# Nanobody binder against a DUF4286 domain-containing protein: candidate log

Target, a DUF4286 domain-containing protein from an Acidobacteriota bacterium (possibly one domain of it): MLVYEVTVCLQYADEEAFRGFMTEAHIPDIVATGCFDQVSFQRLGEKHFRTQYQALHQEDLDRYLTQHAPQFREDFLKHFPGETEVERQVWTIEQSWS
Starting nanobody, the first baseline: QVQLVESGGGLVQTGGSLRLSCAASGRTSSIVSMGWFRQAPGKEREFVSSIFWSDGSTFYANSVKGRFTISRDNAKNTVYLQMNSLKAEDTAVYYCAARQTVDDTARNYRLYKYWGQGTQVTVSS

Predicted structure:
Amino acid sequence: MLVYEVTVCLQYADEEAFRGFMTEAHIPDIVATGCFDQVSFQRLGEKHFRTQYQALHQEDLDRYLTQHAPQFREDFLKHFPGETEVERQVWTIEQSWS
Amino acid sequence: QVQLVESGGGLVQTGGSLRLSCAASGRTSSIVSMGWFRQAPGKEREFVSSIFWSDGSTFYANSVKGRFTISRDNAKNTVYLQMNSLKAEDTAVYYCAARQTVDDTARNYRLYKYWGQGTQVTVSS
Repeated sequence: MLVYEVTVCLQYADEEAFRGFMTEAHIPDIVATGCFDQVSFQRLGEKHFRTQYQALHQEDLDRYLTQHAPQFREDFLKHFPGETEVERQVWTIEQSWS
Repeated sequence: QVQLVESGGGLVQTGGSLRLSCAASGRTSSIVSMGWFRQAPGKEREFVSSIFWSDGSTFYANSVKGRFTISRDNAKNTVYLQMNSLKAEDTAVYYCAARQTVDDTARNYRLYKYWGQGTQVTVSS
């Protein structure tokens, strides 16, 4: 299992507009691709957010990155004009407990 | 590199109009959108308006909707901000900014890579 993690720090940007766009449009559309089995949207503090997208297999993440990500990046750029700093990482889940 | 140069700022009375221009030069083929931000004394810089380069989609801050209009001239790599019905609270330094294409392998990036030096707009009552 893999976690695709995107962290966003808002700068010259409307936090409420960002939260609305992410929760009402952007993330739901990404979930609808079927590439991820679990997605969470988290806030560290003011203007600091993270989305974690869990893929069951590398092939699911690869399909997202090659077939969907360019379009969702363009969608984000078009619909959120504020300044943000973005960080991306991919985590491999070594082990899980429940 | 991309260089951005603003012009058209100045002093105007409340209710007046100004038109700002921002000319982009250098390696402009990577520009995805251009826009305007402003910073009043003692305040954070805030978004004003932007235009997406490929399809002309526009965005406006709520405080300027209906009064400001952003437009572009792709042949000149220039954006314009028409500011009408100006108010005292529109007094600020106005900055032009540009976003570029970011590759899917980029780990860390800012959306607005290029910024102008700013042009002063002063609205007197």

Residues were numbered sequentially along each chain as shown. The site on the target comprised a helical stretch (Arg73 to Lys78), the loop after it (Phe80 to Glu83) and a strand (Thr84 to Thr92), with Gln11, Tyr12 and Lys47 at the edge. In the starting model, the binder's CDR3 ran along the strand, its CDR2 sat over the helix and loop, and its framework residues Phe37, Arg45 and Trp115 met target Tyr12. The binding effects described here, like the structures, were inferred by computation, not observed. Each candidate was compared with the best design so far, called the baseline.

1. Next to the baseline, the p.Asn108Ile and p.Tyr109Glu variant was predicted to bind the target worse. Both positions were in CDR3. Asn108 had touched target Glu87, while Tyr109 had paired backbone to backbone with Val86, lain against Val86 and Arg88, and hydrogen-bonded to Arg88. The model placed the new side chains too uncertainly to explain the result. The baseline was kept.

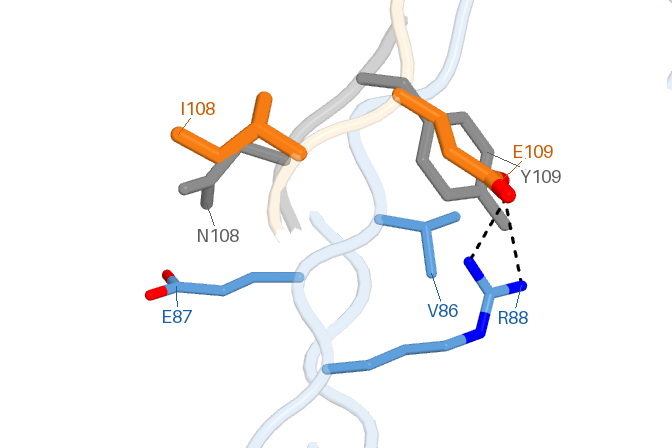
Close-up of p.Asn108Ile and p.Tyr109Glu near target Val86, Glu87 and Arg88, with old side chains in gray, new ones in orange and target residues in blue. Only one of the repeated predictions is pictured each time, with dashes for its possible hydrogen bonds; the text follows the consensus of the predictions, so the two can differ.

2. This candidate carried p.Phe52Tyr, p.Asp55Pro and p.Tyr112Gln, and was predicted to underperform the baseline in binding the target. In CDR2, Phe52 had covered Glu74, Leu77 and Lys78, and Asp55 had formed a salt bridge with Lys78. In CDR3, Tyr112 had contacted Pro81 and Glu83. No reliable pose was obtained, but proline carries no charge, so losing the salt bridge may have contributed. The baseline was kept.

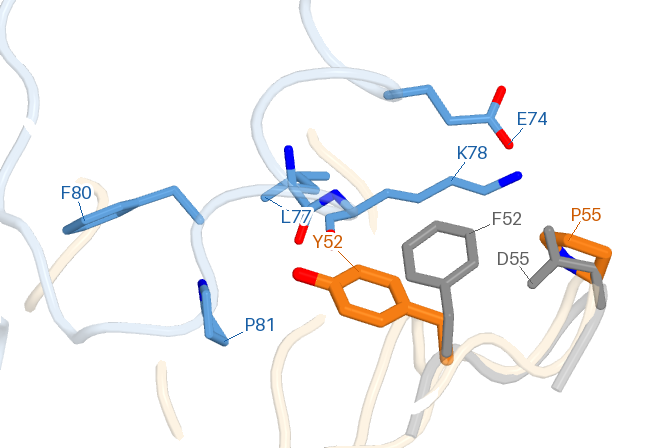
Close-up of p.Phe52Tyr and p.Asp55Pro, laid onto the earlier design's pose, near target Glu74, Leu77, Lys78 and Pro81.

3. Here is what p.Tyr109Glu and p.Tyr112Lys did to this binder: they raised its predicted affinity. The pose shifted, and residue 109 now paired with the backbone of Arg88 instead of Val86. Glu109 formed salt bridges with Arg73 and Arg88, while Lys112 made only slight contact with Thr84. Asp104 lost its salt bridge with Arg73, but Phe37 and Phe47 gained contact with Gly82. A negative charge facing two arginines probably helped, though the two substitutions were not separated. Both were carried forward.

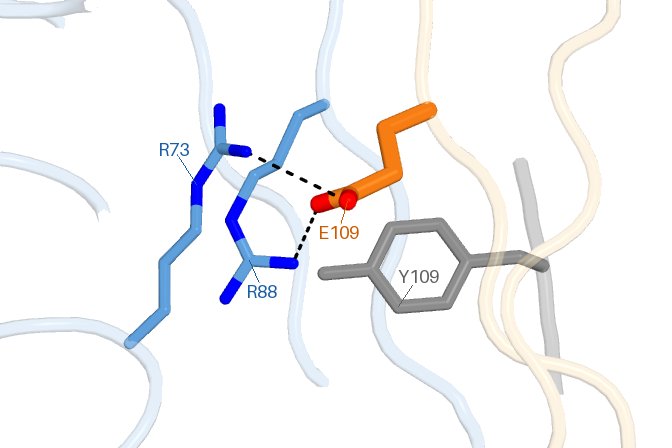
Close-up of p.Tyr109Glu near target Arg73 and Arg88, with the old binder laid onto the new pose.

4. Effect of p.Phe59Trp and p.Arg107Val on modelled target engagement: greatly reduced relative to the baseline. Phe59, in CDR2, had rested against Lys78 and Pro81, and Arg107, in CDR3, against Val90. The replacements had no dependable pose, so the contacts left the large loss unexplained. The baseline was kept.

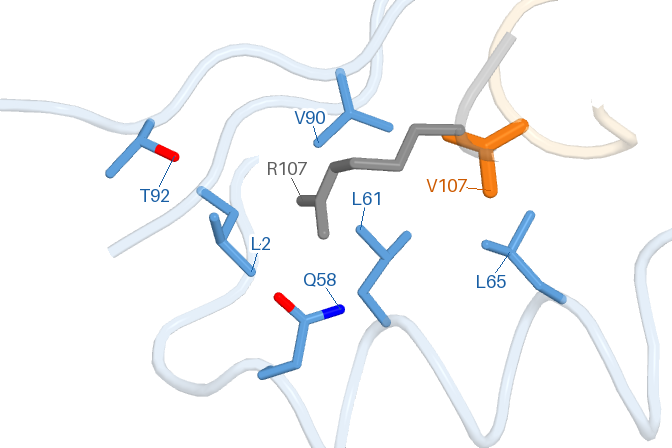
Close-up of p.Arg107Val near target Leu61, Leu65, Val90 and Thr92.

5. It was p.Thr101Ile, p.Asn108Ile and p.Lys113Leu that were evaluated, and the resulting binder was predicted to be far tighter than the baseline. All three lay in CDR3. Residue 101 had no lasting target contact before or after, and Ile108 only brushed Arg88 and Gln89. Lys113 had hydrogen-bonded to Thr84 and to the backbone of Gly82. Leu113 instead lay against Gln11 and Glu85, with its own backbone hydrogen-bonded to Glu85. A nonpolar side chain may have suited this spot better than a charged one, but the gain belonged to the trio. All three were carried forward.

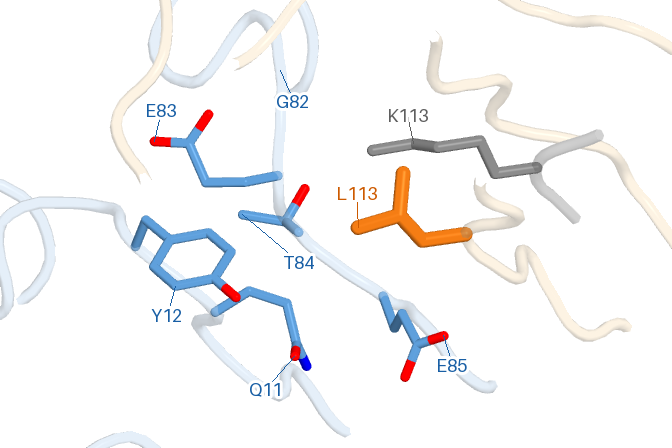
Close-up of p.Lys113Leu near target Gln11, Gly82, Thr84 and Glu85.

6. The computed effect of p.Phe52Tyr and p.Leu111Ile on binding was favorable. In CDR2, Tyr52 kept the contacts with Leu77 and Lys78, exchanging Pro81 for Glu74. In CDR3, Ile111 kept everything Leu111 had: contact with Leu77 and Val86, and backbone pairing with Val86. Such small differences did not really explain the improvement. Both substitutions were carried forward.

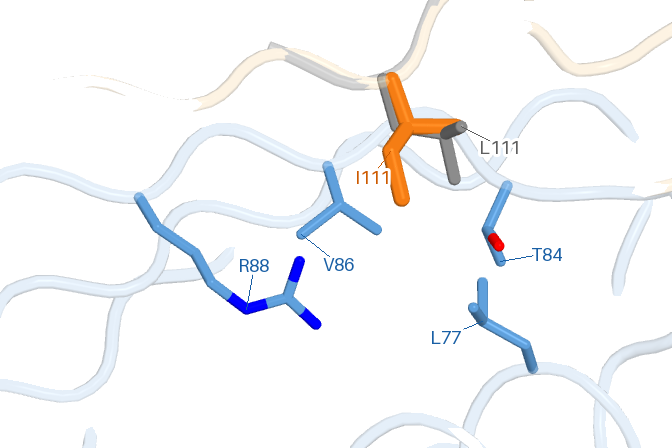
Close-up of p.Leu111Ile near target Leu77, Thr84 and Val86.

7. Next to the baseline, the p.Asp55Glu and p.Ile108Ser variant was predicted to bind the target worse. Asp55 had held a salt bridge with Lys78 despite the like charge of nearby Glu74. The longer Glu55 found no lasting partner. Residue 108 touched Arg88 and Gln89 only lightly in either form. Ser50 also lost its hydrogen bond to the backbone of Pro81. The missing salt bridge was the likelier cause. The baseline was kept.

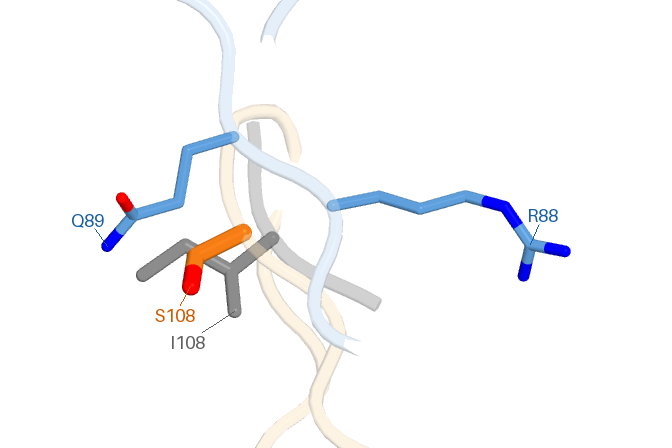
Close-up of p.Ile108Ser near target Arg88 and Gln89.

8. This candidate carried p.Gln100Leu and p.Arg107Phe, and was predicted to match the baseline in binding the target. Residue 100 had no steady contact in either form. Arg107 had lain against Val90 and hydrogen-bonded to Thr92. Phe107 lost both interactions but kept the backbone pairing with Val90, which may have been enough to hold this part of CDR3. With no clear gain, neither substitution was carried forward.

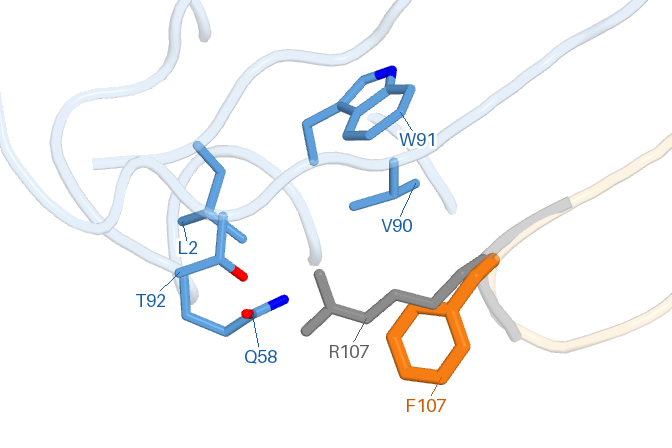
Close-up of p.Arg107Phe near target Val90, Trp91 and Thr92.

9. Here is what p.Asp55Tyr and p.Arg107Tyr did to this binder: they lowered its predicted affinity by a large margin. Tyr55 made no lasting contact, so the salt bridge with Lys78 was gone, and neighboring Tyr52 lost its contacts with Glu74 and Lys78. Tyr107 kept only the backbone pairing with Val90. Replacing the acid at 55 with an uncharged side chain probably hurt, though the pair was not separated. The baseline was kept.

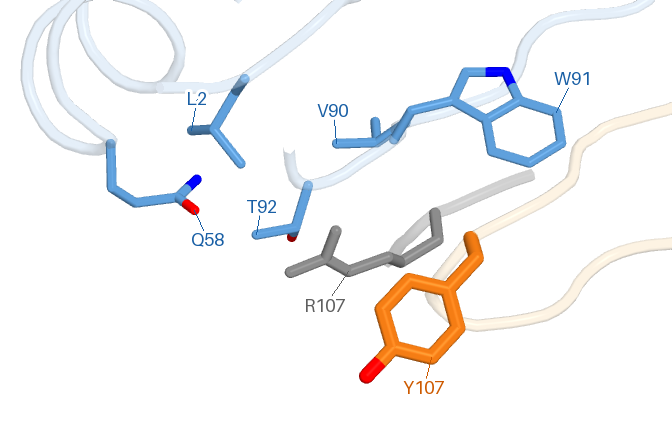
Close-up of p.Arg107Tyr near target Val90, Trp91 and Thr92.

10. Effect of p.Phe59Leu and p.Arg110Gly on modelled target engagement: greatly reduced relative to the baseline. Phe59 had covered Lys78 and Pro81, and Arg110, in CDR3, had formed a salt bridge with Glu87. The new pose was unreliable, but glycine has no side chain with which to replace that salt bridge, a probable part of the loss. The baseline was kept.

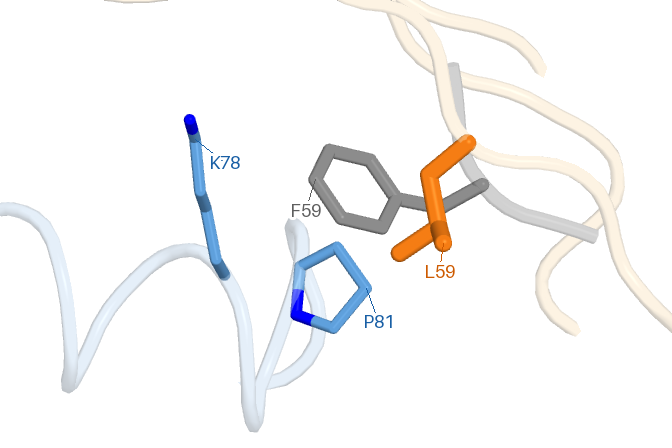
Close-up of p.Phe59Leu near target Lys78 and Pro81.

11. It was p.Arg107Gln and p.Leu113Val that were evaluated, and the resulting binder was predicted to be looser than the baseline. Gln107 kept the backbone pairing with Val90 but lost the side-chain contacts. Val113 kept its backbone hydrogen bond to Glu85 and touched Glu83, but no longer reached Gln11. Valine's smaller size may have mattered, although the pair left this open. The baseline was kept.

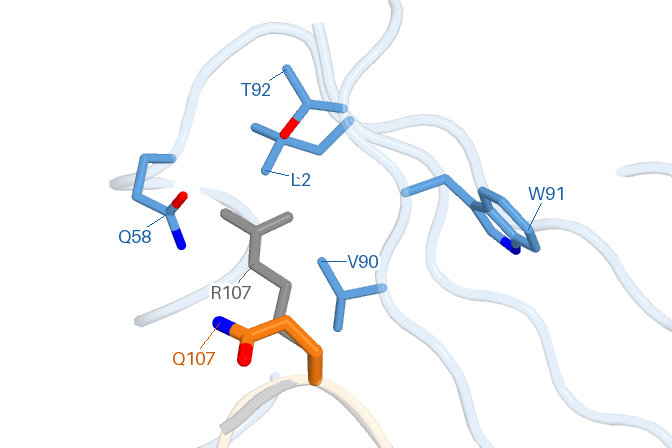
Close-up of p.Arg107Gln near target Val90, Trp91 and Thr92.

12. The computed effect of p.Ser50Pro and p.Tyr52Thr on binding was strongly detrimental. Both residues were in CDR2. Ser50 had hydrogen-bonded to the backbone of Pro81, while Pro50 merely touched that residue. Tyr52 had spanned Glu74, Leu77 and Lys78, and Thr52 reached only Leu77. Arg99 also lost its interactions with Leu77. The smaller, ringless threonine probably left the helix poorly covered. The baseline was kept.

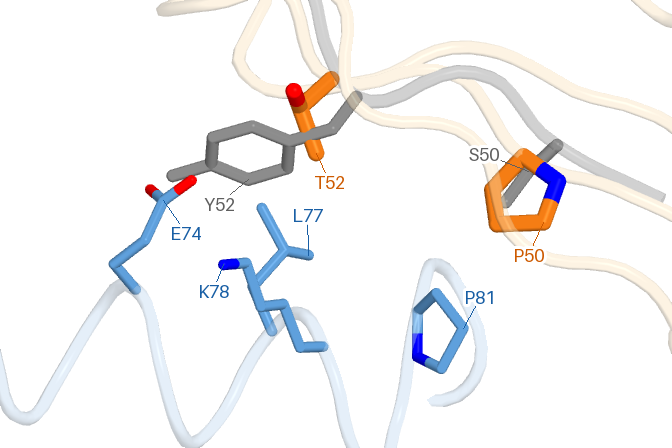
Close-up of p.Ser50Pro and p.Tyr52Thr near target Glu74, Leu77, Lys78 and Pro81.

13. Next to the baseline, the p.Tyr52Ser and p.Phe59Tyr variant was predicted to bind the target worse. Ser52 had no lasting contact, whereas Tyr59 kept Lys78 and Pro81 and added Leu77. Lys112 gained a salt bridge with Glu85, but Asp55 lost its own with Lys78. Serine was probably too small to replace the tyrosine ring over the helix. The baseline was kept.

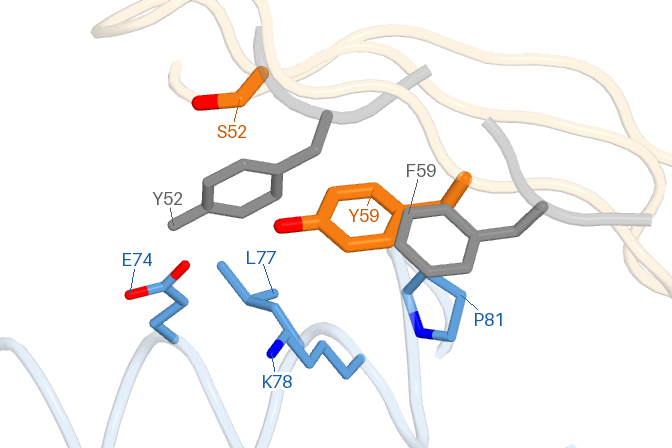
Close-up of p.Tyr52Ser and p.Phe59Tyr near target Glu74, Leu77, Lys78 and Pro81.

14. This candidate carried p.Ser50Phe and p.Tyr52Phe, and was predicted to match the baseline in binding the target. Phe50 gave up the serine's hydrogen bond but lay against Pro81 and Gly82. Phe52 kept Leu77 and Lys78 and touched Pro81 instead of Glu74. Retaining an aromatic ring at 52 may explain why little changed. Neither substitution was carried forward.

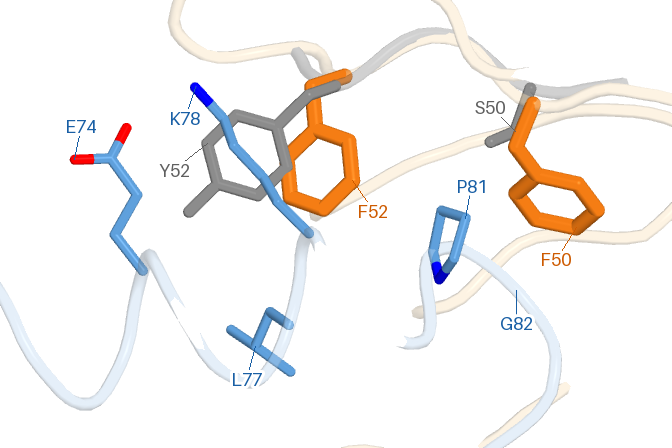
Close-up of p.Ser50Phe and p.Tyr52Phe near target Glu74, Leu77, Lys78, Pro81 and Gly82.

15. Here is what p.Ile31Leu, p.Ala106Asp and p.Arg107Phe did to this binder: they left its predicted affinity about unchanged. Residue 31, in CDR1, had no steady contact, and residue 106, in CDR3, grazed Val90 in both forms. Phe107 again kept the backbone pairing with Val90 without the arginine's side-chain interactions, and that pairing may have sufficed. None of the three was carried forward.

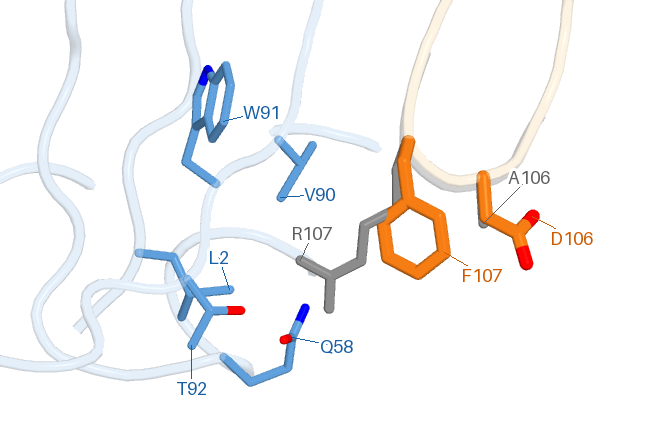
Close-up of p.Ala106Asp and p.Arg107Phe near target Val90, Trp91 and Thr92.

16. Effect of p.Arg107Tyr, p.Glu109Tyr and p.Ile111Leu on modelled target engagement: reduced relative to the baseline. All three positions kept their backbone pairing with the target strand. However, Tyr109 lacked the salt bridges that Glu109 had made with Arg73 and Arg88, and Leu111 lost contact with Leu77. Removing the negative charge beside two arginines was a probable cause, though not an isolated one. The baseline was kept.

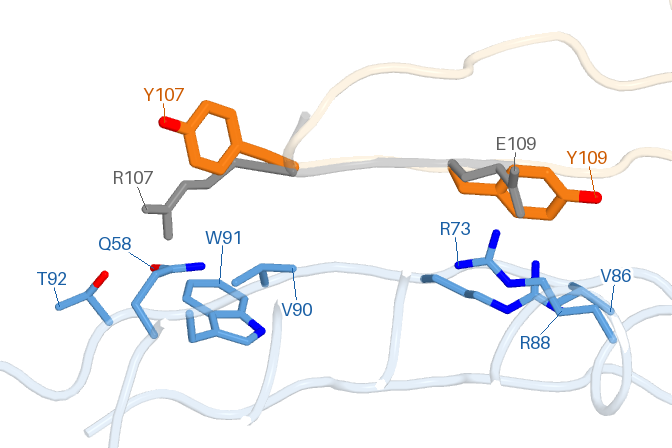
Close-up of p.Arg107Tyr and p.Glu109Tyr near target Arg73, Arg88, Val90 and Thr92.

17. It was p.Ser33Asn and p.Asp55Asn that were evaluated, and the resulting binder was predicted to be looser than the baseline. Residue 33, in CDR1, made only marginal contact in either form. Asn55, close to aspartate in size but uncharged, had no lasting contact, and the salt bridge with Lys78 disappeared. Ser50 lost its hydrogen bond to Pro81 as well. The lost charge was the likeliest reason. The baseline was kept.

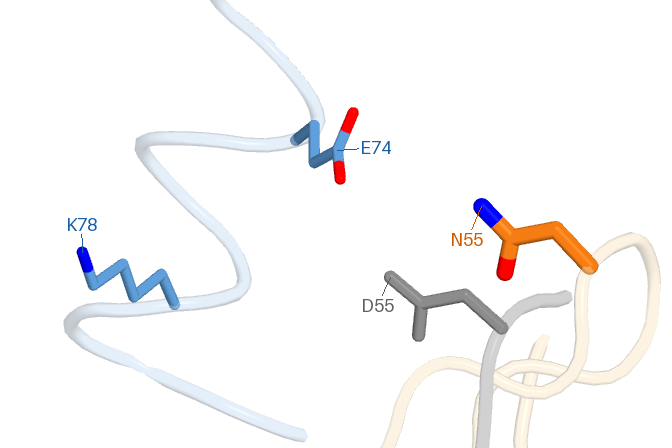
Close-up of p.Asp55Asn near target Glu74 and Lys78.

The best design overall was therefore the one reached with candidate 6, predicted to bind far better than the starting nanobody. It carried p.Phe52Tyr, p.Thr101Ile, p.Asn108Ile, p.Tyr109Glu, p.Leu111Ile, p.Tyr112Lys and p.Lys113Leu.

Final design: QVQLVESGGGLVQTGGSLRLSCAASGRTSSIVSMGWFRQAPGKEREFVSSIYWSDGSTFYANSVKGRFTISRDNAKNTVYLQMNSLKAEDTAVYYCAARQIVDDTARIERIKLYWGQGTQVTVSS

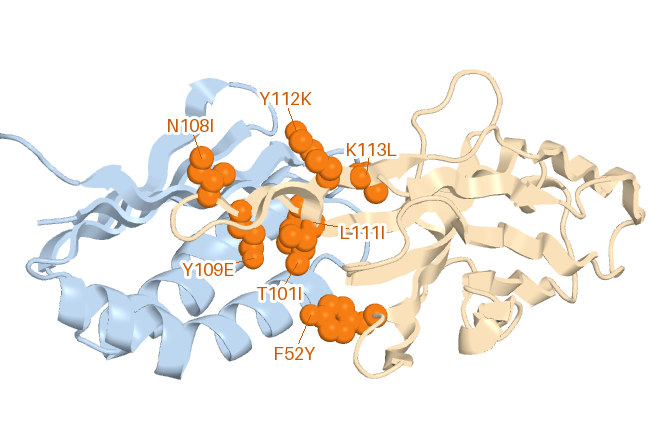
The whole final complex, with the target in pale blue, the binder in pale orange and the side chains that differ from the start as orange spheres.

**What this target wants from a binder**

The predictions favored a CDR3 that pairs along the target strand and a CDR2 that covers the helix and the loop after it. Over the helix, they favored an aromatic residue at 52, either Tyr or Phe, since Thr and Ser appeared only in weaker candidates. They also favored Asp at 55 to meet Lys78: Glu, Asn, Tyr and Pro all came with losses, always alongside other substitutions. Phe59 was best left alone, as Trp, Leu and Tyr each belonged to a losing pair.

Along the strand, the predictions favored an acid at 109 facing Arg73 and Arg88, although Glu109 succeeded only alongside Lys112 and failed in an earlier pairing with Ile108. Arg110 suited Glu87, and nonpolar residues suited 111 and 113. Position 107 tolerated Phe twice while its backbone pairing held. The designs to avoid were those that removed the charges at 55, 109 or 110, or put small side chains at 52. Because every candidate combined substitutions, these remained leanings, not isolated effects.